# Editing a minibinder against a Weissella soli amidohydrolase

The target was an amidohydrolase from Weissella soli.

Target sequence: MAGELTLDELVEIRHYLHQHPELSLAEYQTTAFIAQKLDEWDIDYSRAGLKTGLVAEIGPQDATEIVAIRADIDALPIQEQTALSFASVNEGVMHACGHDLHMTSLLGAAYALKQMEQSLSGRVRLFFQPAEEVNGGALQLIEQGYLDNVKAIAGFHNMPDLPVGDVAILNDVVFAGVDRFKVTLTGLESHAAMPQNGADPIVAVSGIISALQTIVARNVDPMNANVLSVTHVESGSTWNVLPTTAWFEGTIRTFNNADQVRIKERFVRLVEDLASGYGVEATIVWVMDPPAPVTVNDNNLAAAFRAQMPTTMHQVTVRPSSVGEDFSHYTLHVPAVFGLIGSNGGAALHQATLTIDDGALPYAIDYYLNAVEAMLNFSKEA

Starting binder: DDDEDKAFIKAKGMTLFDFFFYLLKRKGKTTMKAFLRGRKLFKKKGVSSPKEAREVFEEVVNS

Every structure here was predicted, and every verdict on binding was computed from those modelled interfaces rather than measured.

## The binder's helices

The first step was L36F, in helix 3 of the binder, where the leucine had rested against A112 in a target helix. The variant's predicted engagement with the target faded sharply. No reliable binding arrangement emerged, so its contacts could not be read. A rigid phenyl ring may have been too large for the space beside A112. The starting design remained the baseline.

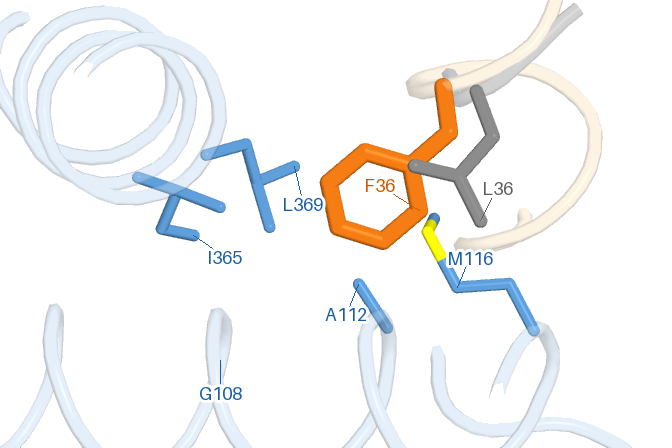
L36F near target A112, I365 and L369, with the variant laid onto the earlier pose and the old side chain gray, the new one orange and target residues blue. Throughout, dashed lines are the polar contacts of just the one model drawn; the discussion ignores those that don't recur across predictions.

The next step, F17I, replaced a ring in binder helix 2 that had lain against target T312 and Y363. Predicted binding after F17I was much weaker, and the edit was dropped. Again the complex could not be modelled with confidence. Isoleucine is hydrophobic, but it lacks a flat face and branches close to the backbone, so shape probably mattered here.

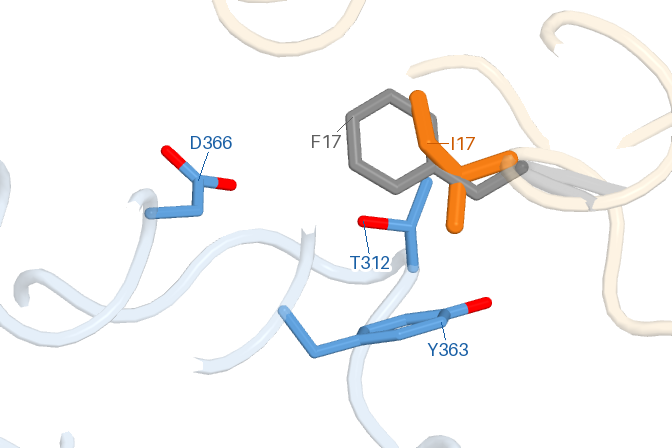
F17I beside target T312, Y363 and D366.

P50A changed a proline in binder helix 4 that had made no consistent contact with the target. Taken on its own, P50A appeared to favor binding in the prediction, and the variant became the baseline. The alanine made no consistent contact either. Elsewhere, binder M32 gained packing against target L10, while binder R39 lost its salt bridge to target E373. The contacts offered no clear explanation, although replacing proline could have subtly altered how the helices settled.

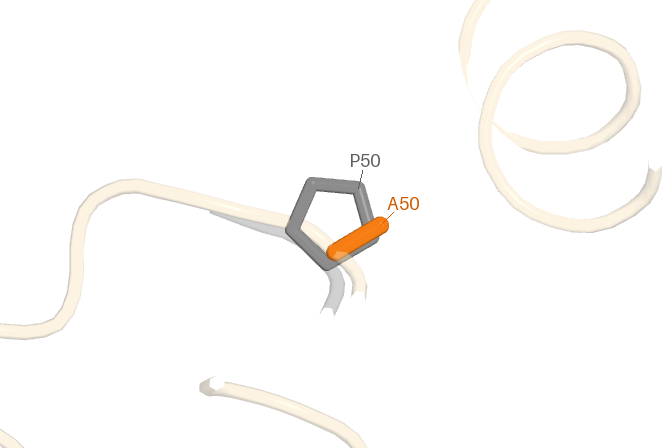
P50A, with no target residue close enough to be drawn.

F42Y added a hydroxyl to a ring in binder helix 3 that had packed against T312 in a target loop. The edit weakened predicted binding and was not kept. Tyrosine still touched T312, and binder R39 recovered its salt bridge to target E373. However, R39 no longer packed against target D366, and binder F35 lost target L7. Accommodating the hydroxyl may have shifted the helix and loosened its fit.

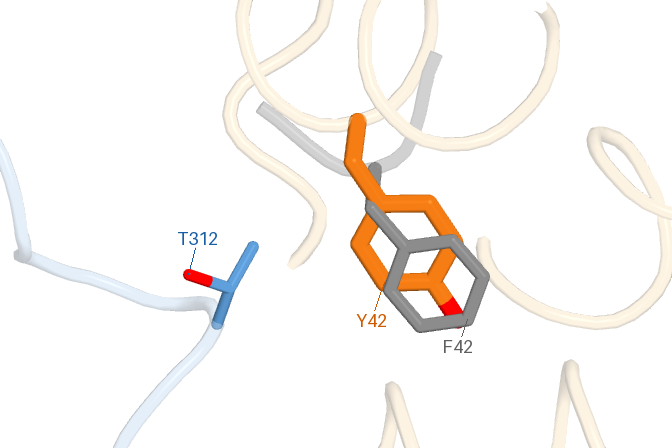
F42Y beside target T312.

F17A removed the binder ring that lay against target T312 and Y363. This variant was predicted to bind less avidly than the baseline, which stayed unchanged. Alanine kept the contact with T312 but not with Y363, and binder F21 lost target L7. The missing aromatic surface probably accounted for the decline. Because alanine cost less than isoleucine had, a poorly shaped side chain seemed more harmful here than a small one.

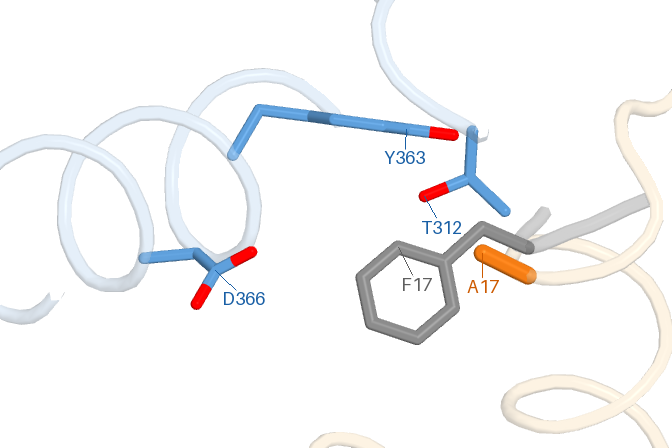
F17A beside target T312, Y363 and D366.

## Contacts with the target's N-terminal segment and Y363

The following step combined D18I and K33Y. In binder helix 2, D18 had hydrogen-bonded to target Y363, while K33 in helix 3 had packed against target E4 and formed a salt bridge with it. As a result of the pair, predicted affinity decreased greatly, and both edits were discarded. The model gave no dependable placement for the binder. Isoleucine has no side-chain group for hydrogen bonding and tyrosine lacks lysine's positive charge, so either edit, or both, could have been responsible.

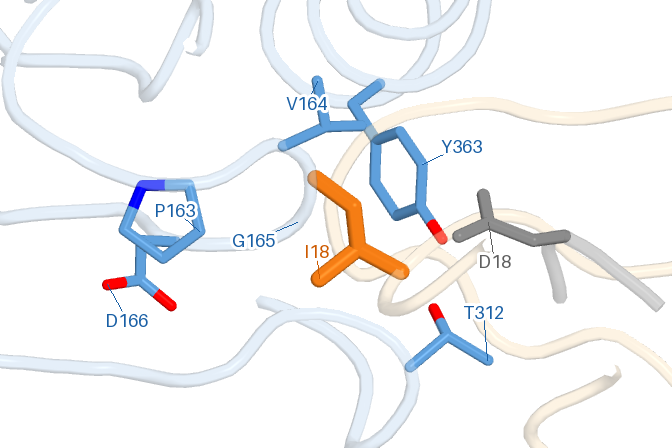
D18I near target V164, G165 and Y363, with the variant laid onto the earlier pose.

F21W and M32F enlarged two hydrophobic side chains together. Binder F21, in helix 2, had touched target L7 and P362. Binder M32, in helix 3, had packed against target L5, L7, L10 and Y111 and shared a backbone hydrogen bond with L5. The variant's predicted engagement with the target faded, so the baseline stood.

The binder had adopted a different pose. W21 now touched target M116, while F32 packed against target L7, L10, G108, A112 and I365 and hydrogen-bonded through its backbone to target D366. The backbone pairing with L5 was gone. The added bulk may not have fitted the original arrangement, though the effects of the two edits could not be separated.

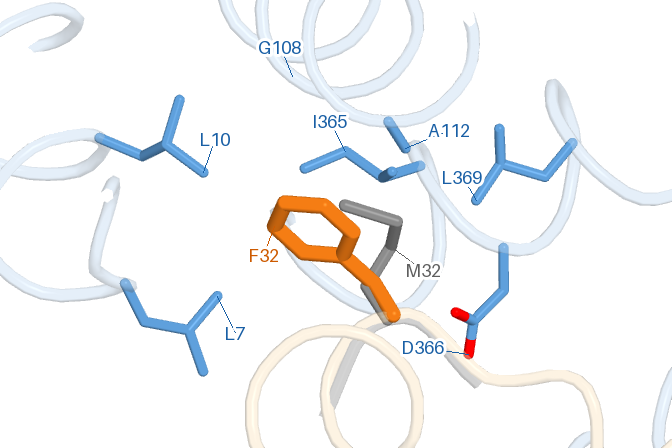
M32F near target L7, L10, A112 and I365, with the old binder laid onto the new pose.

T31N altered the binder loop just before helix 3, where the threonine had packed against target E4. Predicted binding after T31N was weaker, and threonine was retained. Asparagine also touched E4, so the contacts did not explain the loss. Threonine may have better shaped this stretch, in which binder T30 and M32 had paired with the backbone of target L7 and L5 in the starting design.

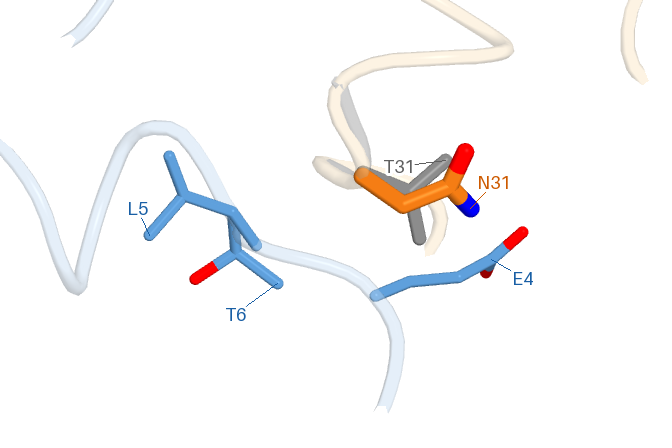
T31N beside target E4, L5 and T6.

D18S shortened the binder side chain that had hydrogen-bonded to target Y363 and removed its charge. Taken on its own, D18S appeared to favor binding in the model, and it joined P50A in the baseline. Serine preserved the hydrogen bond and added one to Y363 through the backbone, although binder M32 lost its contact with target L10. A small, neutral, polar residue probably let the helix sit closer to the tyrosine without the cost of partly burying a carboxylate.

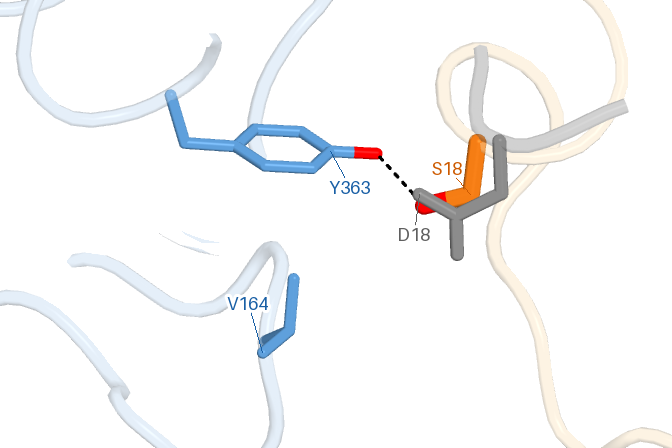
D18S beside target V164 and Y363.

## The surface around target T312 and P362

F42T replaced the binder phenylalanine that, in this baseline, had packed against target T312 and made a backbone hydrogen bond to target T311. The edit severely weakened predicted binding and was rejected. Threonine held no lasting contact with the target. Binder V47 took up similar contacts with T311 and T312, and binder F17 reached target D366, but these did not compensate. Threonine was probably too small and polar for this site, which was consistent with the earlier loss on adding a hydroxyl to the ring.

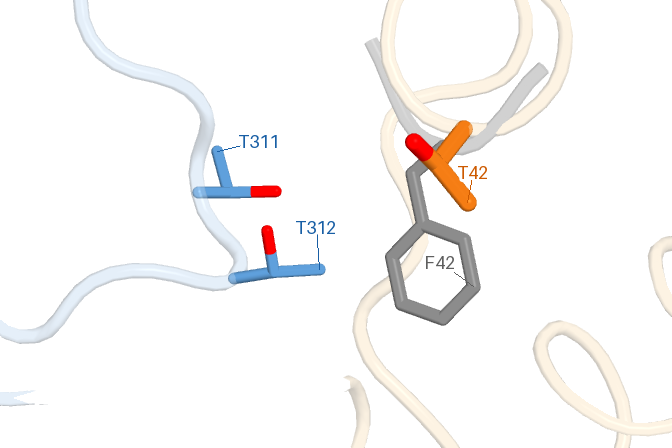
F42T beside target T311 and T312.

The next step made three binder edits, F21I, R37K and G46R. F21 had packed against target L7, R37 in helix 3 had made no regular target contact, and the loop residue G46 had only grazed target T311. The variant was predicted to bind more avidly than the baseline, and all three edits were carried forward.

I21 packed against target P362 instead of L7, and binder K43 gained a hydrogen bond to target Q308. K37 still had no regular partner, and R46 still just brushed T311. A smaller hydrophobic residue at position 21 may have fitted better, but no edit could be credited individually.

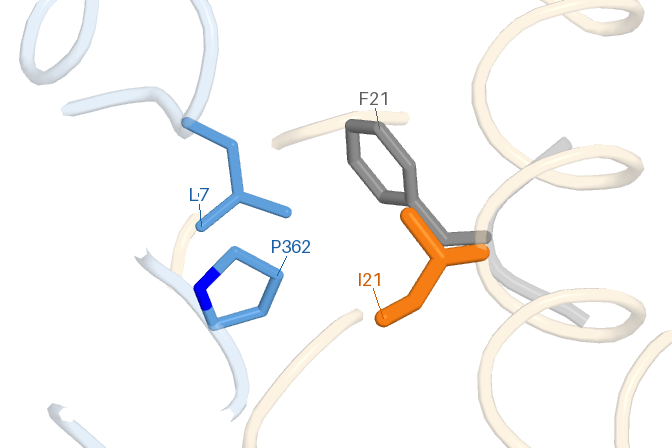
F21I beside target L7 and P362.

I21L and F42I were then made together, at binder positions that had packed against target P362 and T312, respectively. As a result of these edits, predicted affinity increased, and the variant became the baseline. Both new side chains kept those partners. Binder K25 formed a salt bridge with target D8, binder M32 regained target L10, and the hydrogen bond from binder K43 moved to the backbone of target Q308.

Leucine generally suits a helix better than isoleucine, which may have helped at position 21. At position 42, isoleucine resembled threonine in its branching but was larger and nonpolar, suggesting that the site needed hydrophobic bulk and could do without a ring. Neither edit's contribution was isolated.

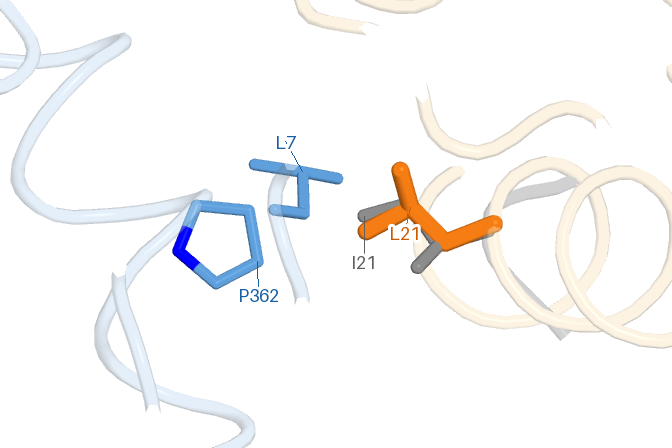
I21L beside target L7 and P362.

F17I was then tried on this baseline, in which the binder's phenylalanine had packed against target Y363. The variant's predicted engagement with the target faded sharply, and F17 stayed. This time a pose was obtained, with isoleucine touching both T312 and Y363. However, binder K25 and T30 lost their polar contacts with target D8, and binder F35 lost target I365. The branched side chain may have tilted the binder, preserving local contact at the expense of the wider interface.

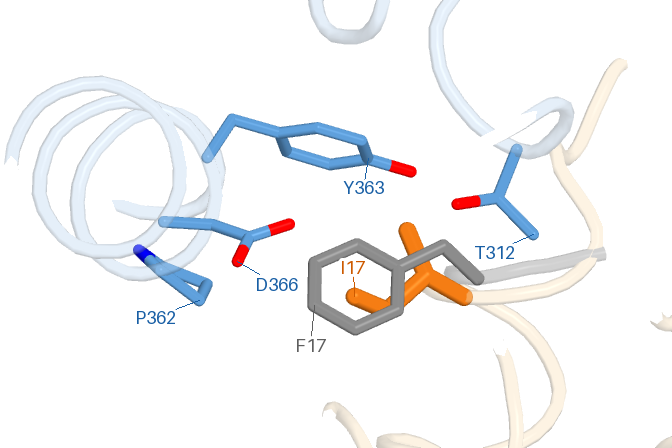
F17I beside target T312, P362, Y363 and D366.

## The interface as a whole

The best design carried D18S, F21L, R37K, F42I, G46R and P50A. Its predicted binding was far better than that of the starting design, and its interface was modelled with confidence.

Best design: DDDEDKAFIKAKGMTLFSFFLYLLKRKGKTTMKAFLKGRKLIKKKRVSSAKEAREVFEEVVNS

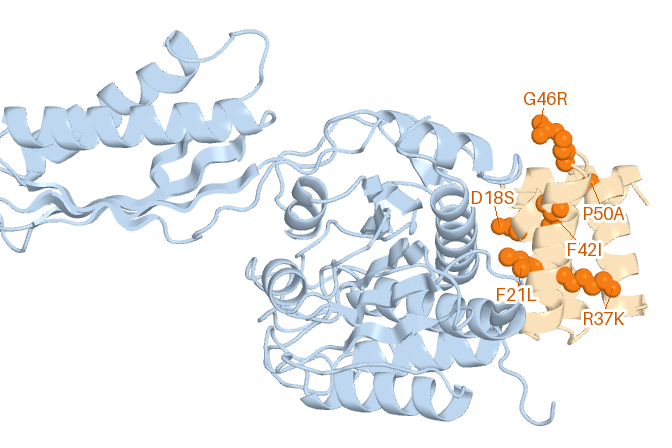
The whole final complex, with the target pale blue, the binder pale orange and side chains that differ from the start shown as orange spheres.

The predictions favored a closely fitted hydrophobic center. Binder M32 covered target L5, L7, L10 and Y111, binder F35 met target L7, P362 and I365, and binder L36 rested on target A112. The preferred designs also had a medium-sized aliphatic residue at binder position 21, against target P362, and a sizeable nonpolar one at position 42, against target T312. Around target Y363, the predictions favored phenylalanine at binder position 17 and a small, neutral hydrogen-bonding residue at 18.

Polar contacts framed this center. Binder T30 and M32 paired with the target's N-terminal backbone, with threonine preferred to asparagine between them. Binder K25, R39 and K43 supplied positive charges opposite target D8, D366 and E373, although these pairings were never edited directly. The predictions argued against phenylalanine at binder position 36, isoleucine or alanine at 17, tyrosine or threonine at 42, larger aromatic residues at 21 and 32 together, and the joint replacement of the polar residues at 18 and 33 with hydrophobic ones.